Engineer: The target is PTS sugar transporter subunit IIB from Bacillota: MKPTILVCCASSVATSTIVAGKVREILDDQGFDVEVIQSSFAEMNSKIEMRHPCLIMVTGAVSTPEDIPALVATPFLTGIGKEAIIEKMCEIVGQAVAGK

The starting nanobody, numbered sequentially along its chain, is: QVQLQESGGGLVQPGGSLRLSCAASGSEHEIYYIGWYRQAPGKQREPVAISILGLPNLYAEPVKGRFTISRDNAQNKVYLQMNSLKPEDTAVYYCWLLDEETGEESWGQGTQVTVSS

Predicted complex (target, then binder):
């Protein structure tokens, strides 16, 4: 019964692979047991329907459902604003683990 | 293979301005991630300003309010307008591109910016 994080990129899974790797590393270090899955923007809505993620992380401009928290994860690619995005990610995941 | 060519570096007095330019060529895809990093002597390379297509520009905290990144998608160029320059801005400035399709990074050769009296 572990929460699922969906990491999405625009046209291929290359940048979402980089982001997913960093997400797994950080959350494991914080002691969270989560599943991280990847998608392109084209497949995003199908993955949401099938997997019901607690958090969506995107590497570009895309519309996401209002009822699921979403974060722009480009700080993991650029190095700008990483601390803030890590804090928000851990807060959302911690709430999902506690309130599931 | 993407090639990046920087220009516009130089020597300037504190409080002065410079505009860096980077031309990207050889990209077969729309350029999503492009921007500027810098490396001062004895320090690690650090991000400065990043343009991501369709998203707000990102700025490192030390340069917010002083530097402005902009892009010309028709010409595949990115610019860094640097105002109110300080001695601590002295560094080699590198153009950076991340290919969204492959995840591959590309770097320019760098352009020196020196802020000194």
């Amino acid at each position: 019964m572990k929460p699922t994080i969906l990491v999405c990129c625009a046209s291929s899974v290359a940048t979402s692979t980089i982001v997913a790797g960093k997400v797994r590393e950080i959350l494991d270090d914080q002691g969270f047991d989560v599943e991280v899955i990847q998608s392109s923007f084209a497949e995003m809505n199908s993955k949401i329907e099938m997997r019901h993620p607690c958090l969506i992380m995107v590497t570009g401009a895309v519309s996401t459902p209002e009822d699921i928290p979403a974060l722009v994860a480009t700080p993991f690619l650029t190095g700008i604003g990483k601390e803030a995005i890590i804090e928000k990610m851990c807060e959302i995941v911690g709430q999902a683990v506690a309130g599931k | 293979q993407v090639q990046l060519q920087e220009s516009g570096g130089g020597l300037v007095q504190p409080g002065g301005s410079l505009r860096l330019s980077c031309a990207a060529s050889g990209s077969e895809h729309e350029i999503y991630y492009i921007g500027w990093y810098r490396q001062a002597p004895g320090k690690q390379r650090e991000p400065v300003a990043i343009s991501i297509l369709g998203l707000p520009n990102l700025y490192a905290e030390p340069v917010k309010g002083r530097f402005t990144i902009s892009r010309d998608n028709a010409q595949n160029k990115v610019y860094l307008q640097m105002n109110s320059l300080k001695p601590e801005d002295t560094a080699v400035y590198y153009c950076w591109l991340l290919d969204e399709e492959t995840g591959e990074e590309s770097w320019g050769q760098g352009t020196q910016v020196t802020v000194s009296s």

Analyst: All structures and binding effects discussed here are computed predictions, not measurements.

Engineer: Would Glu101Gln+Thr102Ser, in the binder's CDR3, likely compromise its hold on the target?

Analyst: Unlikely; the predicted hold stays about the same, so the starting design remains the parent. Gln101 loses the hydrogen bond to target Ser11 but keeps its backbone bond to Ser12, suggesting that the glutamate side chain is dispensable. Residue 102 only grazes target Ala14 either way.

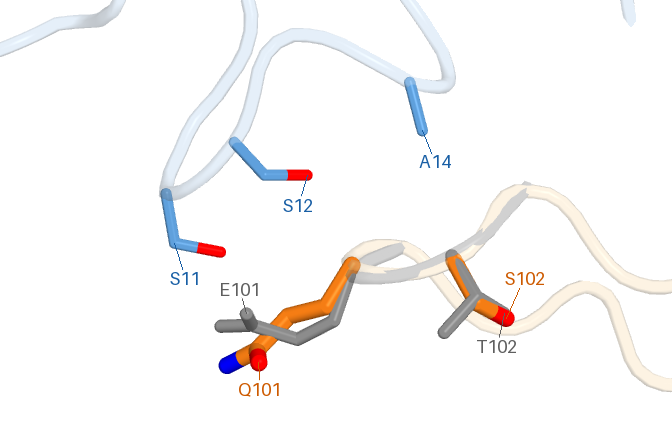
Glu101Gln+Thr102Ser near target Ser11, Ser12 and Ala14, with old side chains gray, new ones orange and target residues blue. Only one of the repeated predictions is pictured each time, with dashes for its possible hydrogen bonds; some don't hold up in repeat predictions, and the text doesn't count them.

Engineer: Characterise the effect of Leu53Asn+Leu58Ile, in CDR2.

Analyst: Neutral: predicted binding is essentially unaltered, and the parent stays. Residue 53 hardly reaches target Ala61 before or after. Leu58 lies against target Thr78 and Ile80, whereas Ile58 meets only Ile80, which binder Ile50 stops touching. That nonpolar packing seems to matter little here.

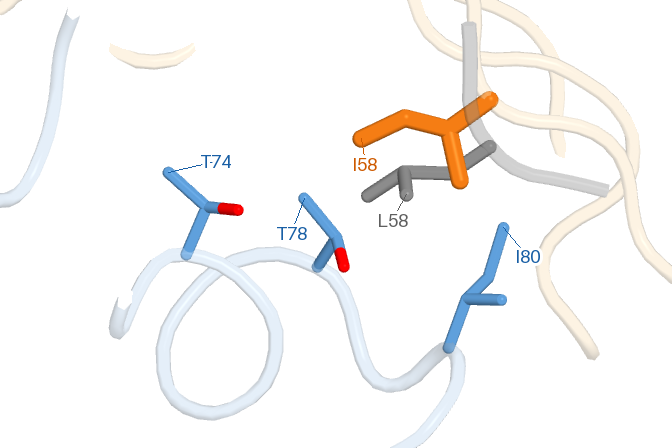
Leu58Ile beside target Thr74, Thr78 and Ile80.

Engineer: Is the Leu58Phe+Tyr59Met+Leu98Glu variant a stronger or weaker binder than the parent?

Analyst: Much weaker in the prediction, with no reliable bound structure, so it is dropped. In the parent, Leu58 covers target Thr78 and Ile80, neighbouring Tyr59 brushes Ile80, and CDR3's Leu98 rests on target Leu77. A charge against that leucine could be costly, but the three substitutions cannot be separated.

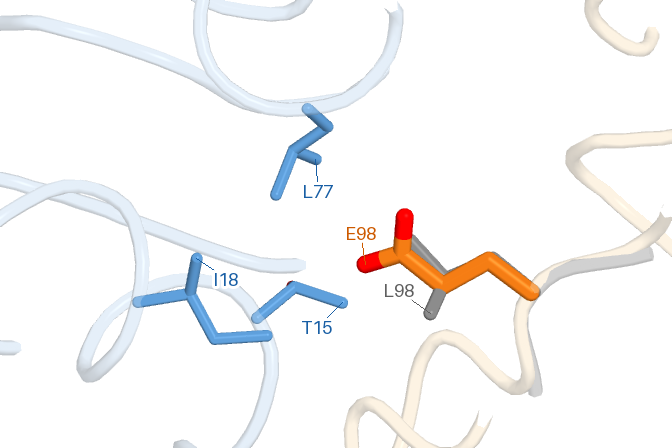
Leu98Glu, laid onto the parent's pose, near target Thr15, Ile18 and Leu77.

Engineer: Will Tyr33Phe+Leu58Gln+Thr102Ser let the binder engage the target more strongly?

Analyst: Yes, it is predicted to, and this becomes the parent. In CDR1, Phe33 gives up tyrosine's hydrogen bonds to target Thr59, keeps Leu77 and adds packing on Thr74. Gln58 still touches target Ile80 and now hydrogen-bonds to Thr74 and Thr78, which leucine cannot do. Ser102 stays marginal, while binder Ile50 loses target Ile80 and binder Glu101 its bond to Ser11. Pairing with the threonines plausibly helps, though no substitution is isolated.

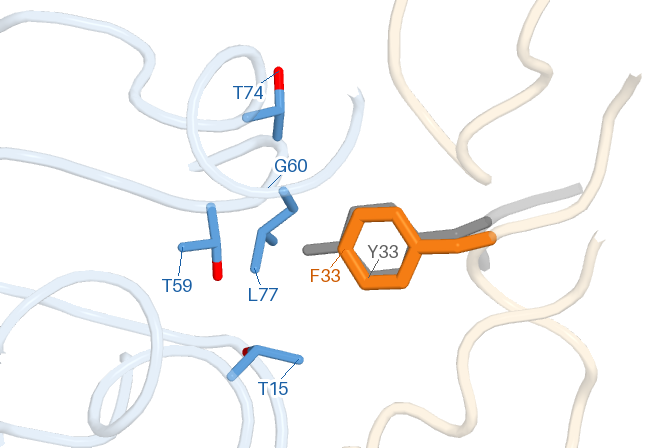
Tyr33Phe among target Thr59, Thr74 and Leu77.

Engineer: Good or bad for binding: Gln58Glu?

Analyst: Good, according to the prediction, and it is carried forward. Glu58 keeps both hydrogen bonds to target Thr74 and Thr78 and the contact with Ile80, and adds packing on Thr78. A carboxylate may accept bonds from threonine hydroxyls better than an amide does.

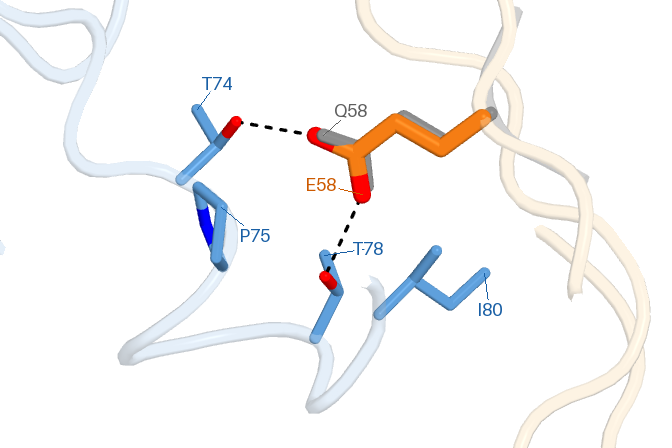
Gln58Glu beside target Thr74, Thr78 and Ile80.

Engineer: Would Gly103Trp, in CDR3, likely compromise the hold?

Analyst: Yes, likely severely; no convincing complex is predicted, and the parent stands. Gly103 sits just within reach of Ala14 and Ile18 on a target helix. The large indole may simply not fit there.

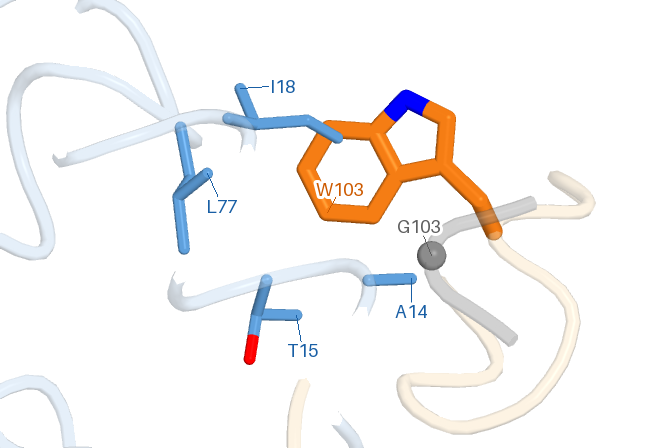
Gly103Trp near target Ala14, Thr15, Ile18 and Leu77.

Engineer: What is the effect of Gly103Asp?

Analyst: Unfavourable: predicted binding suffers, so glycine stays. Asp103 packs against target Ala14 and Ile18, and binder Glu100 gains a backbone hydrogen bond to target Thr15. The added contact may be outweighed by the cost of stripping water from a charge beside nonpolar side chains.

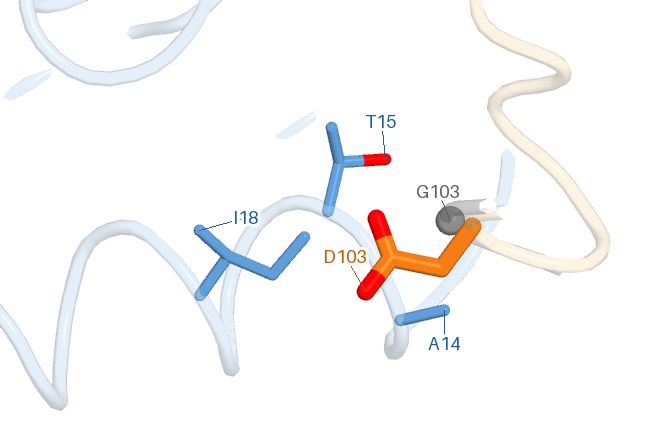
Gly103Asp beside target Ala14, Thr15 and Ile18.

Engineer: Is Phe33Leu+Ile50Leu+Glu58Tyr stronger or weaker than the parent?

Analyst: It is predicted to be far weaker, without a dependable pose, and is set aside. It replaces the ring lying on target Thr74 and Leu77, reshapes the CDR2 residue touching Thr78, and removes the carboxylate bonded to both threonines. Any of these could be responsible.

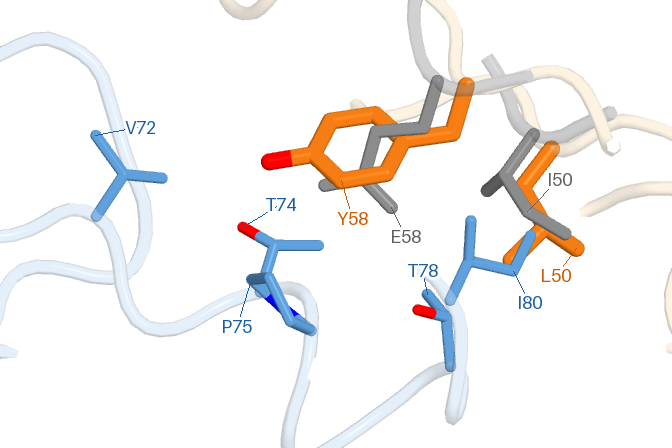
Glu58Tyr and Ile50Leu near target Thr74, Thr78 and Ile80.

Engineer: Will Glu28Ile+Phe33Tyr, both in CDR1, make the binder engage more strongly?

Analyst: Yes, the modelled engagement is stronger, making this the new parent. Tyr33 regains hydrogen bonds to the side chain and backbone of target Thr59, keeps Leu77, and trades Thr74 for Thr15. Binder Glu100 adds packing on target Ala10 and a bond to the Ser11 backbone. The restored hydroxyl is a plausible cause, since residue 28 makes no lasting target contact, but an indirect contribution from Ile28 remains possible.

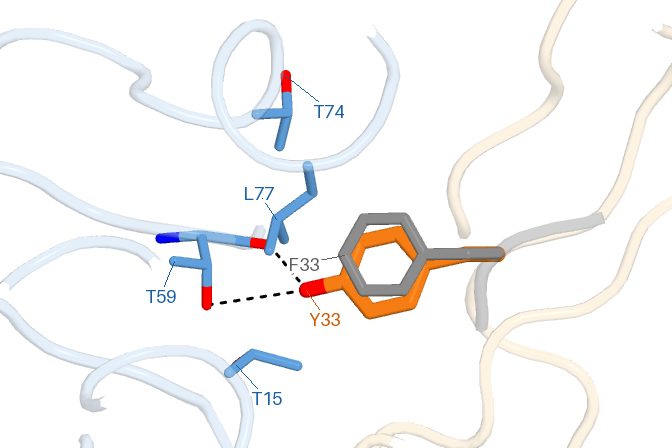
Phe33Tyr among target Thr15, Thr59, Thr74 and Leu77.

Engineer: Good or bad for binding: Glu58Leu?

Analyst: Very bad, by prediction, so glutamate is kept. Leucine still touches target Ile80 but cannot hydrogen-bond to Thr74 or Thr78, and binder Tyr33 loses its contact with target Thr15. This lone substitution supports the idea that position 58 needs polar pairing as well as packing.

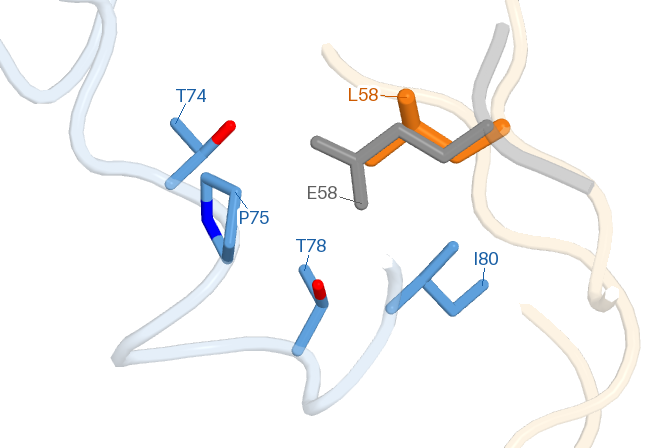
Glu58Leu beside target Thr74, Thr78 and Ile80.

Engineer: Is Leu55Val, in CDR2, likely to compromise the hold?

Analyst: Yes, the predicted hold weakens greatly, and Leu55 stays. Valine touches the same target loop residues, Gly60 and Ala61, so the local contacts don't explain the drop. Elsewhere, binder Tyr32 loses target Gly60, and binder Glu100 loses its Ala10 packing and its bond to the Ser11 backbone while gaining one to Thr15. The shorter side chain may shift how the binder sits.

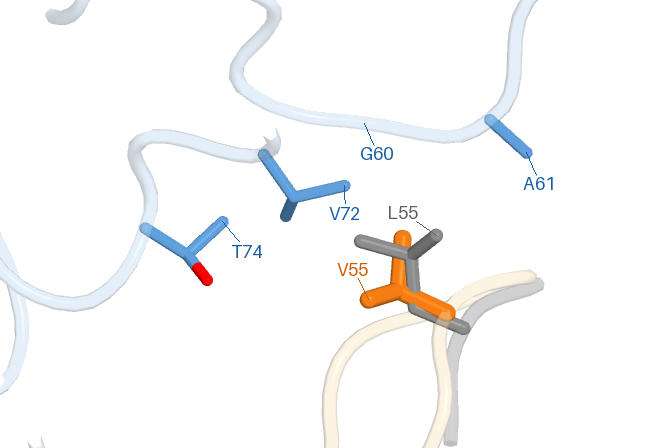
Leu55Val near target Gly60 and Ala61.

Engineer: Characterise the effect of Ile50Gln+Gly54Pro.

Analyst: Strongly unfavourable: predicted binding suffers and no credible pose emerges, leaving the parent unchanged. Ile50 packs against target Thr78, while Gly54 only skims Ala61. Glutamine could spoil that packing, or proline could distort CDR2 by restricting its backbone, or both.

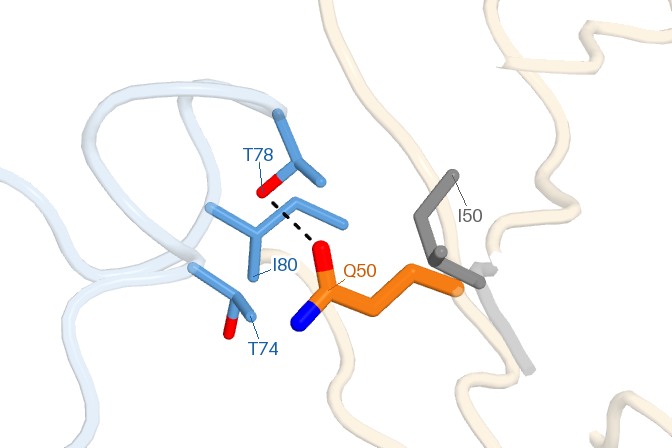
Ile50Gln near target Thr74, Thr78 and Ile80.

Engineer: Is the Leu55Phe variant stronger or weaker than the parent?

Analyst: Far weaker, the prediction says, so it is not kept. The ring reaches beyond target Gly60 and Ala61 to Thr59, Val72 and Thr74. However, binder Tyr32 loses target Gly60, and binder Tyr33 loses Thr15 and its bond to the Thr59 side chain. Taken with valine, this suggests that leucine's shape lets the other contacts settle into place.

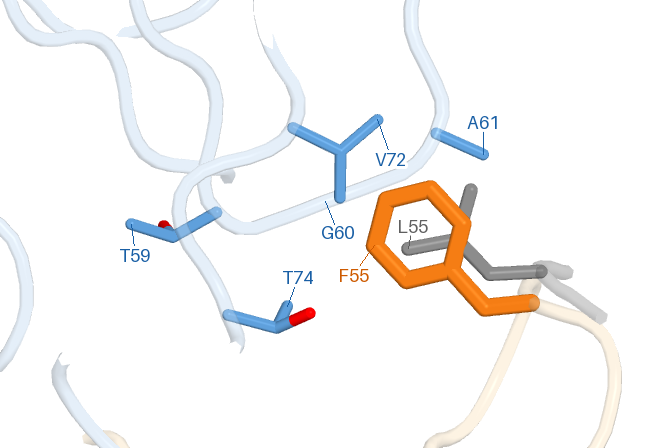
Leu55Phe among target Thr59, Gly60, Ala61, Val72 and Thr74.

Engineer: Will Tyr33Thr+Ile52Asn+Glu101Ile let the binder engage more strongly?

Analyst: No, much less strongly in the prediction, which finds no trustworthy complex; the parent stays. Threonine is probably too short to span target Thr15, Thr59 and Leu77 as Tyr33 does. Asparagine replaces CDR2's nonpolar contact with target Thr74, and Glu101 bonds to target Ser12 only through its backbone. Which change matters most is unresolved.

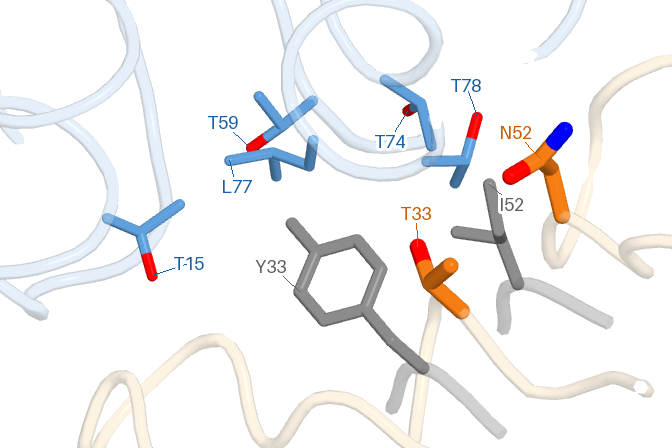
Tyr33Thr and Ile52Asn near target Thr15, Thr59, Thr74 and Leu77.

Engineer: Good or bad for binding: Tyr33Val+Leu55Trp?

Analyst: Predicted to be very bad, with no settled pose, and it is discarded. Valine lacks the ring and hydroxyl that engage target Leu77 and Thr59. Tryptophan brings even more bulk than phenylalanine to the spot over target Gly60 and Ala61. Either could account for the loss.

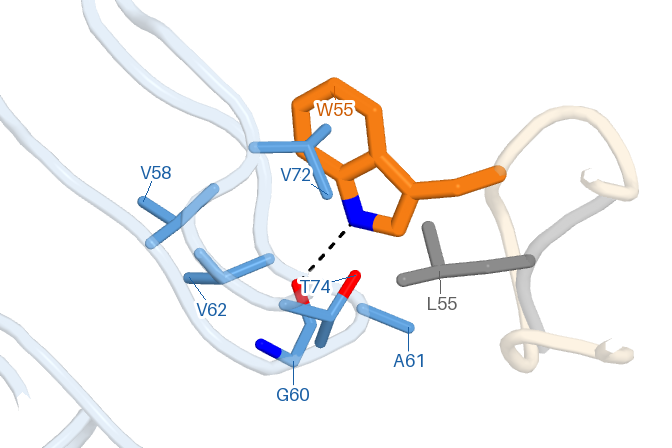
Leu55Trp near target Gly60, Ala61, Val72 and Thr74.

Engineer: Would Leu53Gln+Gly103His likely compromise the hold?

Analyst: Unlikely; the computed hold is about the same, and the parent is retained. Residue 53 still hardly meets target Ala61. His103 packs on target Ala14, Thr15 and Ile18 and hydrogen-bonds to Thr15. Binder Glu100 gains a backbone bond to that threonine, while binder Tyr33 loses contact with it. Histidine, smaller than tryptophan and usually uncharged, seems tolerated, but the extra contacts bring no net gain.

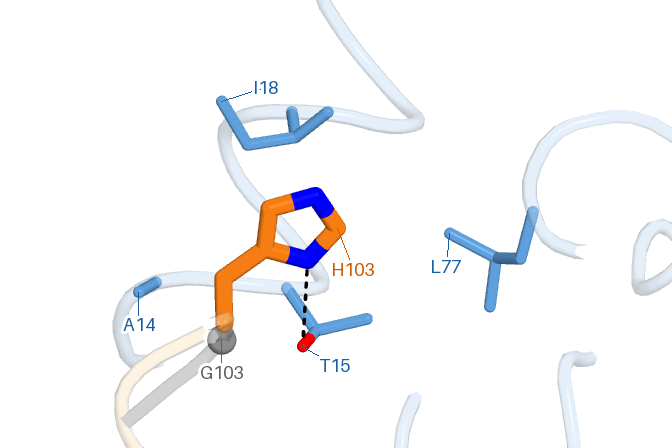
Gly103His beside target Ala14, Thr15 and Ile18.

Engineer: Which design is best overall?

Analyst: The one carrying Glu28Ile+Leu58Glu+Thr102Ser relative to the start. It is predicted to bind far better, with moderate confidence in the modelled interface.

Its sequence is: QVQLQESGGGLVQPGGSLRLSCAASGSIHEIYYIGWYRQAPGKQREPVAISILGLPNEYAEPVKGRFTISRDNAQNKVYLQMNSLKPEDTAVYYCWLLDEESGEESWGQGTQVTVSS

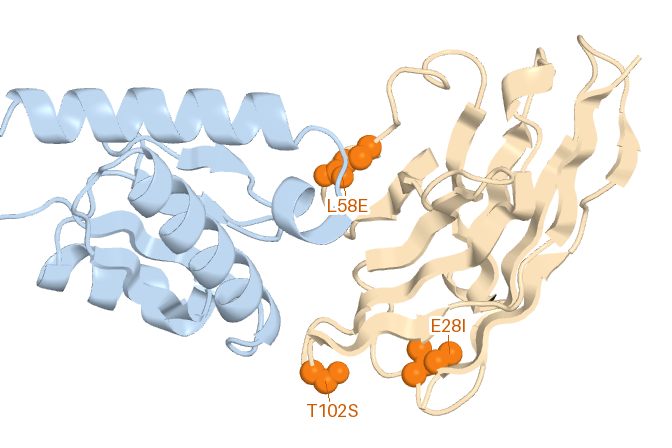
The whole final complex, with the target pale blue, the binder pale orange and side chains that differ from the start as orange spheres.

Engineer: What does this target want from a binder?

Analyst: The predictions favor a hydrogen-bond acceptor at binder position 58, with glutamate the best tried, pairing with target Thr74 and Thr78. They favor leucine at 55, over target Gly60 and Ala61, and probably tyrosine at 33, its ring on target Leu77 and its hydroxyl at Thr59.

Around these, binder Ile50, Ile52 and Leu98 pack on target Thr78, Thr74 and Leu77 respectively, though they are changed only in combinations. Other contacts go untested: binder Glu100 bonds to target Ala10 and Ser11, Tyr32 lies on Ala10 and Gly60, and in the framework Tyr37 bonds to the Thr78 backbone while Pro47 meets Gly79 and Ile80.

Binder positions 53, 101 and 102 appear to tolerate modest polar substitutions. The predictions argue against leucine at 58, valine or phenylalanine at 55, and tryptophan or aspartate at 103, where glycine suffices. Added contact alone does not improve predicted binding, especially when established contacts are lost along the way.